# Varying an antibody against a helicase helix-turn-helix domain-containing protein

The target, from Pseudobacteroides cellulosolvens: MKTSTIEDHLSTFVASGELKISELIEQPRLDLIVSAFKKHGTAFIQPVKEELRDDVTYGELKLVKAYLMSGRY

The starting antibody Fv, numbered sequentially along each chain: VH: EVQLVESGGGLVQPGRSLRLSCAASGFTFSDEQMHWVRQVPGKGLEWVSGISSSGSYTGYVKSVKGRFTISRDNAKNSLYLQMNSLRAEDTALYYCVKLMDYVRADSSGDSWGQGTLVTVSS VL: DIQMTQSPSTLSASVGDRVTITCRASQSILKALAWYQQKPGKAPKFLIYKASNLARGTPSRFSGSGDGTEFSLTISSLQPDDFATYYCLERFKSPFTFGQGTKVEIK

The two are predicted to dock like this:
């Protein structure tokens, strides 16, 4: 199973609410990523990655994007 | 009232270039991501390209990547599409589109221009 | 890239009919789906966002539903103004993908 497939499954569970984002990402880190998405929007993930650099992973960004787009937050 | 007015379309030969423009008004242009969508007359819609609010990031459909360049001038409330190496299959009506962002609290609804026709033919 | 499959391609109906149009995504797009109406010679008109929210000015006879991969647009009682072509658009990730369109024609 590829890493991207695992991340896609976790994103689905976060979006559905079956898995709480707070159990995967500590609150200060979540706040940082959420703020960057609210600044840049969700159409392009790369501006968020470039702003936050090595502080975050693409996997974390996928999870937070799914969380935000789900509207469960 | 949101208005999006496209210009720059015309008849050109294959391999040539065109530059499309879109003048925007009635909203804060620099806050919004902008897009180009095209439609072959009598056919369906195809998303072509998008650009972030700052202009720092762009996206393209595979068939135009490397040939088309989206850009914006936020001081002039203008969106552009530079189309190089045009092909017959690029023949379409090109719409300037503001798309709602589903995450931003202040993002407004979608708006479309009336389109500018590009015909690529001998 | 995400594939969007819209059906039917053409739908013949009478004024007053209940009509339903569907879109299927090749992968989950959550509720990130928009619907547009287009009449010949006109730009597409924004109808529905986030699968089920009516855009400003959309008549209440329109409704949308779906989550994940399966989505529908329903017109509860078709009016003369509703004969048009309808498109779905996934808004989940770039490059964004339209469905092929559904032409609703008078019977």
């Amino acid at each position: 199973m590829k890493t991207s497939t695992i991340e896609d499954h976790l994103s689905t569970f976060v979006a559905s609410g079956e898995l709480k984002i707070s159990e995967l990402i500590e609150q200060p880190r979540l706040d940082l990523i959420v703020s960057a998405f609210k600044k840049h929007g969700t159409a392009f993930i790369q501006p968020v990655k470039e702003e936050l650099r090595d502080d975050v992973t693409y996997g974390e960004l996928k999870l937070v994007k799914a969380y935000l787009m789900s509207g469960r937050y | 009232e949101v208005q999006l007015v496209e210009s720059g379309g015309g008849l050109v030969q294959p391999g040539r270039s065109l530059r499309l423009s879109c003048a925007a008004s009635g909203f804060t242009f620099s806050d919004e991501q902008m897009h180009w969508v095209r439609q072959v007359p009598g056919k369906g819609l195809e998303w072509v390209s998008g650009i972030s609010s700052s202009g720092s990031y762009t996206g393209y459909v595979k068939s135009v990547k490397g040939r088309f360049t989206i850009s914006r001038d936020n001081a002039k409330n203008s969106l552009y599409l530079q189309m190089n190496s045009l092909r017959a299959e690029d023949t379409a009506l090109y719409y300037c589109v503001k798309l709602m962002d589903y995450v931003r609290a202040d993002s407004s609804g979608d708006s479309w221009g009336q389109g500018t026709l590009v015909t690529v033919s001998s | 890239d995400i594939q969007m499959t819209q059906s039917p391609s053409t739908l013949s109906a009478s004024v007053g009919d209940r009509v339903t149009i569907t879109c299927r995504a090749s992968q989950s797009i959550l509720k990130a789906l928009a619907w547009y109406q287009q009449k010949p010679g006109k730009a597409p008109k924004f109808l529905i966002y986030k699968a089920s929210n009516l855009a400003r000015g959309t008549p209440s006879r329109f409704s949308g539903s779906g989550d994940g991969t399966e989505f529908s647009l329903t017109i509860s009682s078709l009016q003369p103004d509703d004969f048009a072509t309808y498109y779905c658009l996934e808004r989940f990730k770039s490059p964004f993908t339209f469905g092929q369109g559904t032409k609703v024609e008078i019977k």

All structures and changes in binding here are predictions, not measurements.

## Heavy Y57N and light F96L

Would these replacements make a stronger or weaker predicted binder? Weaker. In the starting design, heavy Tyr57 lies against the target's Phe44, Gln46, Pro47 and Glu50, and light Phe96 meets target Ala43. The variant has no reliable pose, but losing both rings plausibly leaves too little surface to cover this patch.

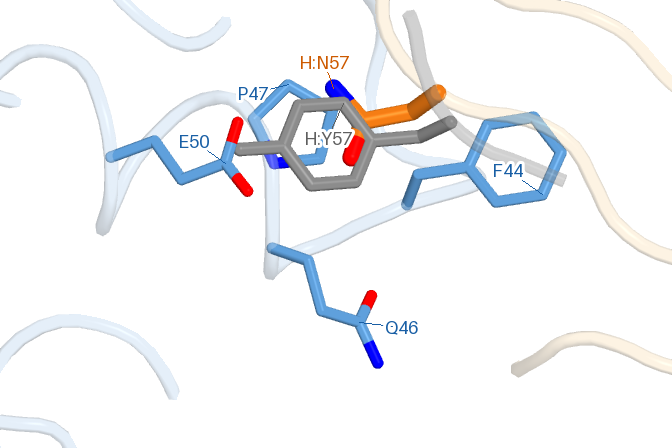
Heavy Y57N by target Phe44, Gln46, Pro47 and Glu50, with the old side chain gray, the new one orange and the target blue. Only one of the repeated predictions is pictured each time, with dashes for its possible hydrogen bonds; the text follows the consensus of the predictions, so the two can differ.

## Heavy S52R/Y57D/D101G

Does this variant gain or lose predicted affinity? It loses affinity, and its placement is uncertain. Glycine cannot supply the side chain with which heavy Asp101 hydrogen-bonds to the backbone of target Thr42. Aspartate at heavy 57 might also repel target Glu50, and arginine may crowd target Phe44, where heavy Ser52 fits. The starting design stays.

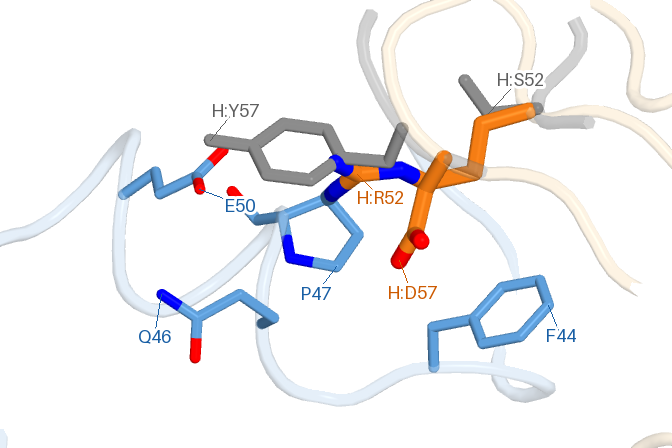
Heavy Y57D and S52R near target Phe44, Gln46, Pro47 and Glu50.

## Heavy S52G/Y57R and light F92N

If we make these replacements, do we lose predicted affinity? Yes, it falls. The model cannot settle on a pose, so the cause is open. The variant gives up both heavy side chains that rest on target Phe44, along with the ring of light Phe92, whose backbone bonds to target Lys65.

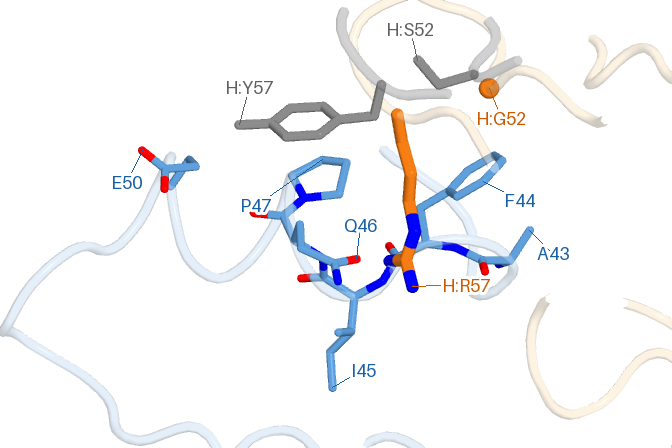
Heavy Y57R and S52G, laid onto the earlier design's pose, by target Ala43, Phe44, Ile45, Gln46, Pro47 and Glu50.

## Heavy Q33N and light L30G

Is this pair expected to bind more strongly or more weakly? Much more strongly. Heavy Gln33 only grazes target Ala43, whereas the shorter asparagine hydrogen-bonds to the backbone of target His40 and packs against Phe44. Light Gly30 gives up leucine's packing on target Ala15 and Ala66, but neighboring light Lys31 gains a backbone-to-backbone bond with target Met69.

Heavy Ser56 also bonds to target Glu50. Either replacement could be helping the loops settle, and both enter the working design.

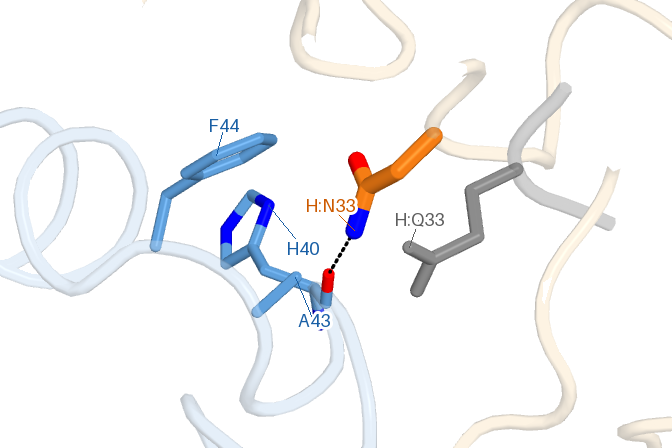
Heavy Q33N beside target His40, Ala43 and Phe44.

## Heavy H35Y/G50L and light S28T

Does predicted affinity rise or drop here? It drops sharply. Heavy Leu50 takes up packing on target Phe44 while heavy Tyr35 loses histidine's contact with it, and light Thr28 settles against target Ala15 and Ser16. Meanwhile heavy Asn33 loses its hold on target His40 and Phe44, which suggests that the added bulk displaces it.

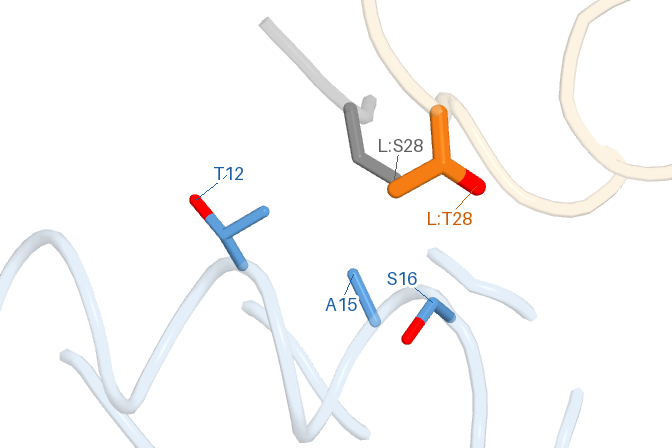
Light S28T next to target Thr12, Ala15 and Ser16.

## Heavy S52Q/D101T and light F96I

Do these replacements cost predicted affinity? Yes, a great deal, and no dependable pose emerges. In the working design, heavy Asp101 bonds to both the backbone and side chain of target Thr42, which threonine may be unable to match. Glutamine also adds bulk near target Phe44, and isoleucine removes the ring facing target Ala43.

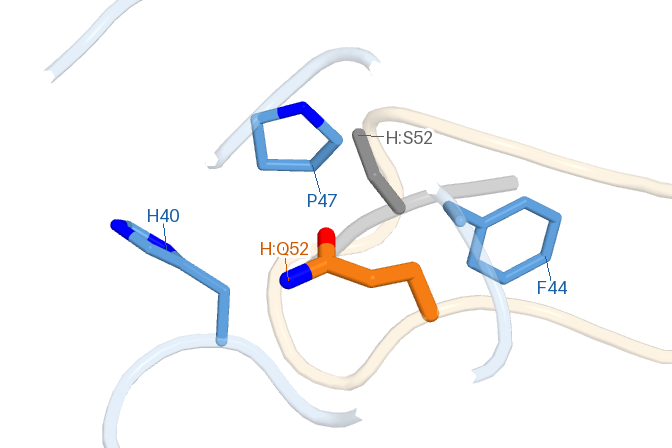
Heavy S52Q near target His40, Phe44 and Pro47.

## Heavy T58A/A105P and light K31R

Would you call this a stronger or weaker predicted binder? Stronger. Light Arg31 keeps lysine's backbone bond to target Met69 and adds packing on Ser70 and Gly71. Neither heavy position touches the target steadily before or after, though proline might stiffen CDR-H3. The credit cannot be divided, and all three join the working design.

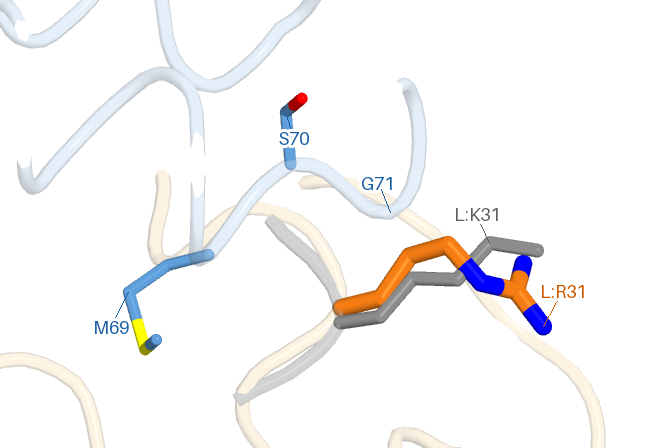
Light K31R alongside target Met69, Ser70 and Gly71.

## Heavy Y57Q/D101Q and light G30V

Is affinity predicted to be gained or lost? Lost, by a wide margin. Heavy Gln57 still covers target Phe44, Gln46 and Pro47, but lacks tyrosine's hydrogen bond to Gln46. Heavy Gln101 keeps contact with target Gly41 and lets go of Thr42. Light Val30 adds packing around target Ala15 and Ala66, apparently too little to offset the missing polar contacts.

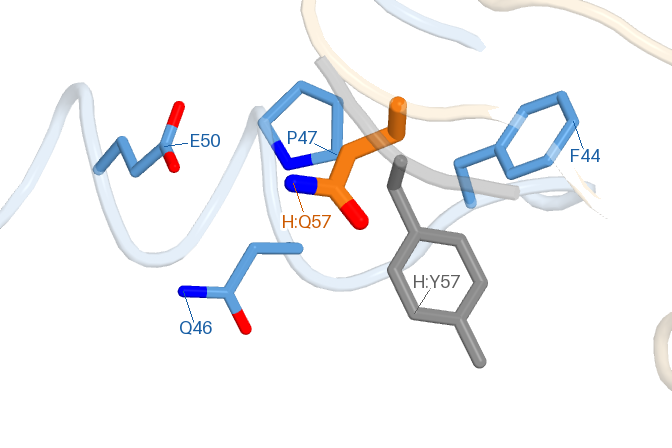
Heavy Y57Q by target Phe44, Gln46, Pro47 and Glu50.

## Heavy N33P/R104Y and light F92A

With these in place, does modelled affinity fall? Yes, steeply. Proline cannot donate heavy Asn33's bond to target His40, and tyrosine packs on target Lys38 without heavy Arg104's bond to its backbone. Light Ala92 keeps its backbone bond to target Lys65 but loses the ring's packing on Ala15, Ala66 and Met69. Any of these losses could matter.

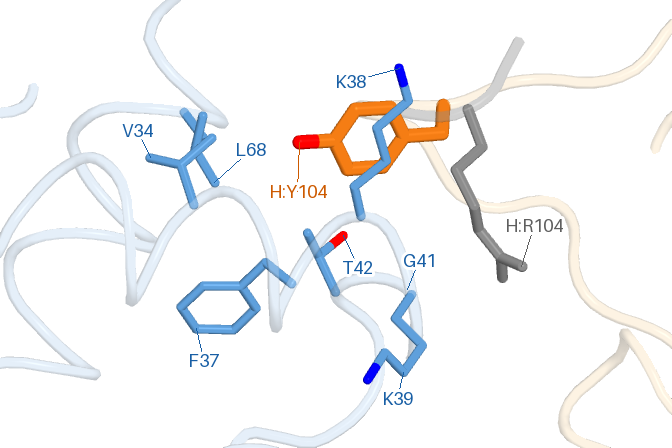
Heavy R104Y among target Val34, Phe37, Lys38, Lys39, Gly41, Thr42 and Leu68.

## Heavy Y102F/R104K

Is the modelled binder stronger or weaker with this pair? Neither; it is comparable. Heavy Lys104 bonds to the backbone of target Lys39 where arginine bonded to Lys38, so either positive donor seems to suit this helix end. Heavy Tyr102 only brushes target Met69, leaving little for phenylalanine to lose. The working design is unchanged.

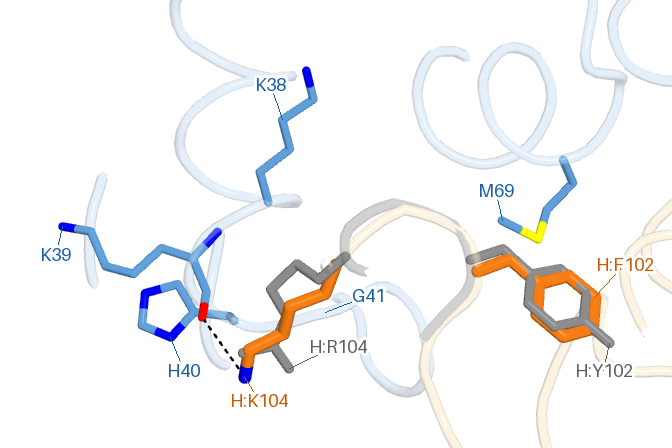
Heavy R104K and Y102F with target Lys38, Lys39, His40, Gly41 and Met69.

## Heavy D101R and light F92H/F96W

Does this variant gain or lose computed affinity? It loses heavily, with no trustworthy pose. Arginine puts a long, positive side chain where heavy Asp101 accepts hydrogen bonds from target Thr42. Histidine may also be too polar for target Ala15, Ala66 and Met69, and tryptophan too large beside Ala43.

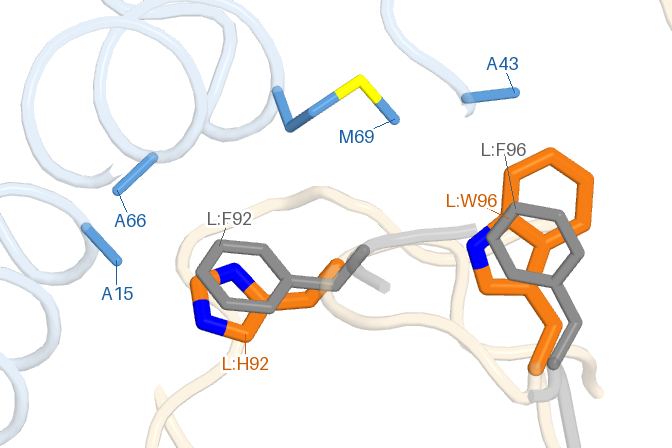
Light F92H and F96W near target Ala15, Ala43, Ala66 and Met69.

## Light G30I/A32L/F92Y

If we make these, do we give up predicted affinity? Yes, it declines. Light Ile30 gains packing on target Ala15 and Ala66, and light Leu32 meets target Met69 as alanine does. However, light Tyr92 loses phenylalanine's packing on those residues, and light Arg31 loses its backbone bond to Met69. Enlarging these neighbors together may overfill the space.

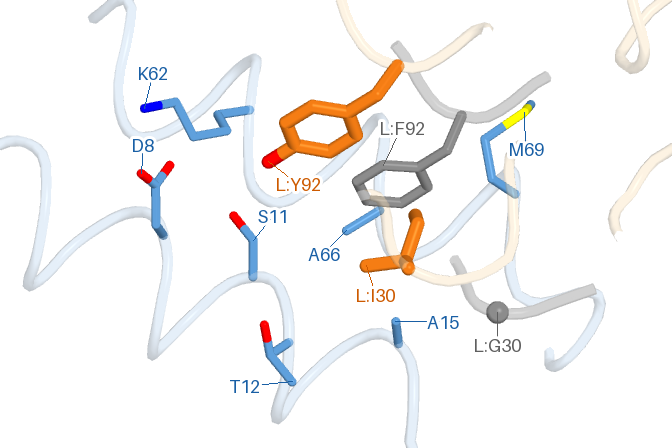
Light F92Y and G30I by target Asp8, Ser11, Thr12, Ala15, Lys62, Ala66 and Met69.

## Heavy Y102F and light G30Y/S94T

Should we expect stronger or weaker binding? Stronger, by prediction. Where glycine hardly makes contact, light Tyr30 spreads across target Ser11, Ala15, Ala66 and Met69. Heavy Phe102 now packs on Met69 and light Thr94 on target Phe44, both firmer contacts than before, and light Lys50 gains a bond to the backbone of target Leu68.

Y102F brought no gain when paired with R104K, hinting that the light replacements matter more, though neither is tested alone. All three pass into the working design.

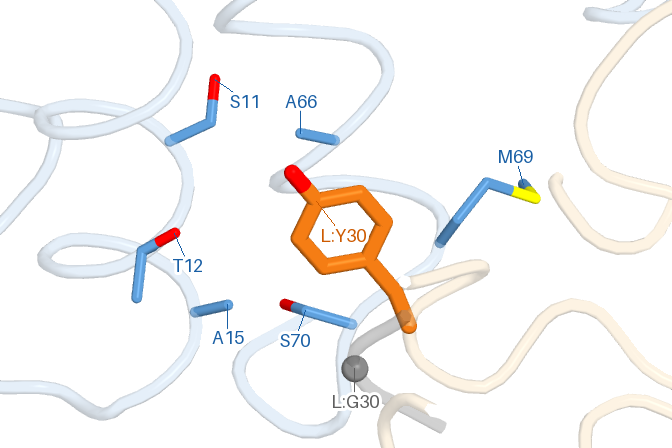
Light G30Y with target Ser11, Thr12, Ala15, Ala66, Met69 and Ser70.

## Heavy S52I and light F92Y/T94F

Does predicted affinity go up or down? Down. Heavy Ile52 extends its reach from target Phe44 to Pro47, light Phe94 adds target Ala43, and light Tyr92 keeps phenylalanine's contacts. Yet heavy Asn33 loses target His40 and Phe44, and heavy Tyr57 trades its bond to target Gln46 for one to Glu50. Crowding around Phe44 is again a plausible cause.

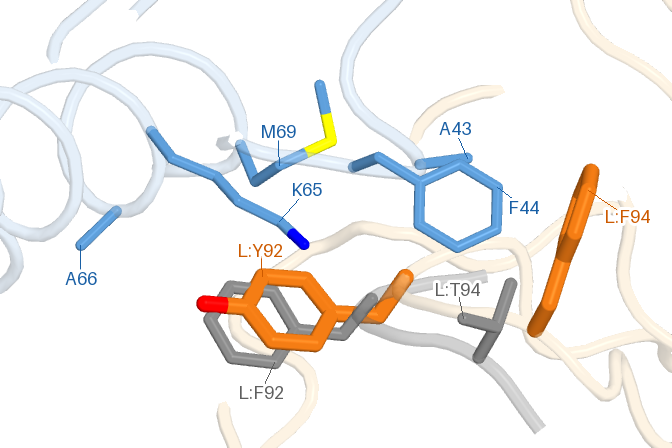
Light F92Y and T94F beside target Ala43, Phe44, Lys65, Ala66 and Met69.

## Heavy N33Q and light Y30L/T94S

Do we lose modelled affinity with these replacements? Yes, it falls. Heavy Gln33 keeps the bond to target His40 but packs on Ala43 instead of Phe44. Light Leu30 falls short of target Ser11, while light Ser94 still meets Phe44. Heavy Ser52 also loses Phe44, so thinner packing may explain the decline.

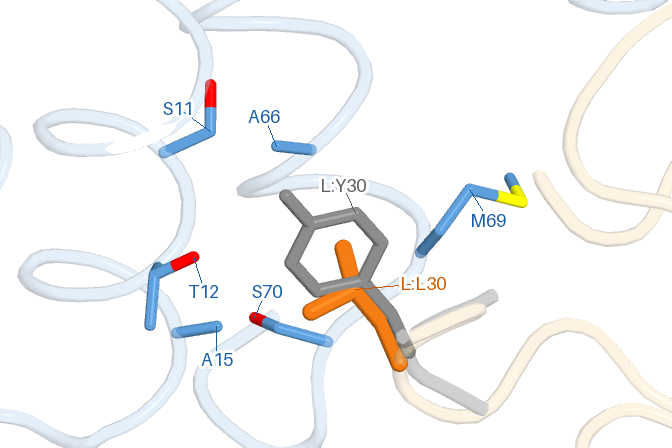
Light Y30L with target Ser11, Thr12, Ala15, Ala66, Met69 and Ser70.

## The resulting design

The best design carries heavy Q33N/T58A/Y102F/A105P and light L30Y/K31R/S94T. It is predicted to bind far better than the start, with a confidently modelled interface.

Its sequence: VH: EVQLVESGGGLVQPGRSLRLSCAASGFTFSDENMHWVRQVPGKGLEWVSGISSSGSYAGYVKSVKGRFTISRDNAKNSLYLQMNSLRAEDTALYYCVKLMDFVRPDSSGDSWGQGTLVTVSS VL: DIQMTQSPSTLSASVGDRVTITCRASQSIYRALAWYQQKPGKAPKFLIYKASNLARGTPSRFSGSGDGTEFSLTISSLQPDDFATYYCLERFKTPFTFGQGTKVEIK

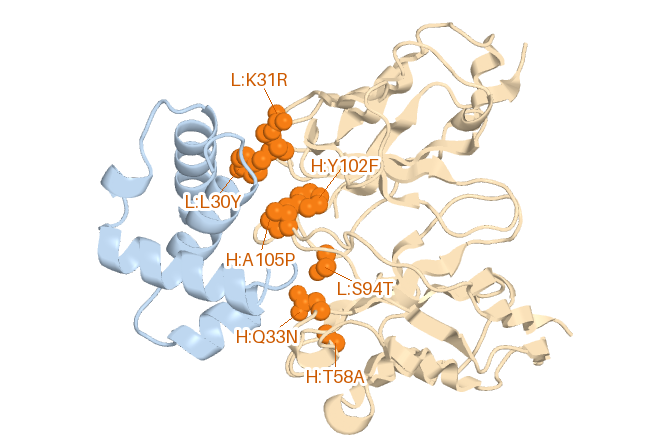
The final complex, with the target pale blue, the binder pale orange and side chains that differ from the start as orange spheres.

## What this target wants

Along the target's stretch from Lys38 to Pro47, the predictions favor well-placed hydrogen bonds: heavy Asn33 to the His40 backbone, heavy Asp101 to Thr42, and heavy Arg104 or lysine to the backbone near Lys38. They favor rings at heavy Tyr57, over target Phe44, Gln46 and Pro47, and at light Phe96, against Ala43. Small heavy Ser52 and light Thr94 complete the fit around Phe44.

Around target Ala15, Ala66 and Met69, the predictions favor aromatic cover from light Tyr30, light Phe92 and heavy Phe102, with a small light Ala32. Light Arg31 and Lys50 bond to the nearby target backbone.

Since the replacements come in groups, these preferences are inferred. The predictions argue against replacing heavy Tyr57, heavy Asp101 or the light phenylalanines at 92 and 96, and against crowding target Phe44 or Met69, where extra packing repeatedly coincides with lost hydrogen bonds.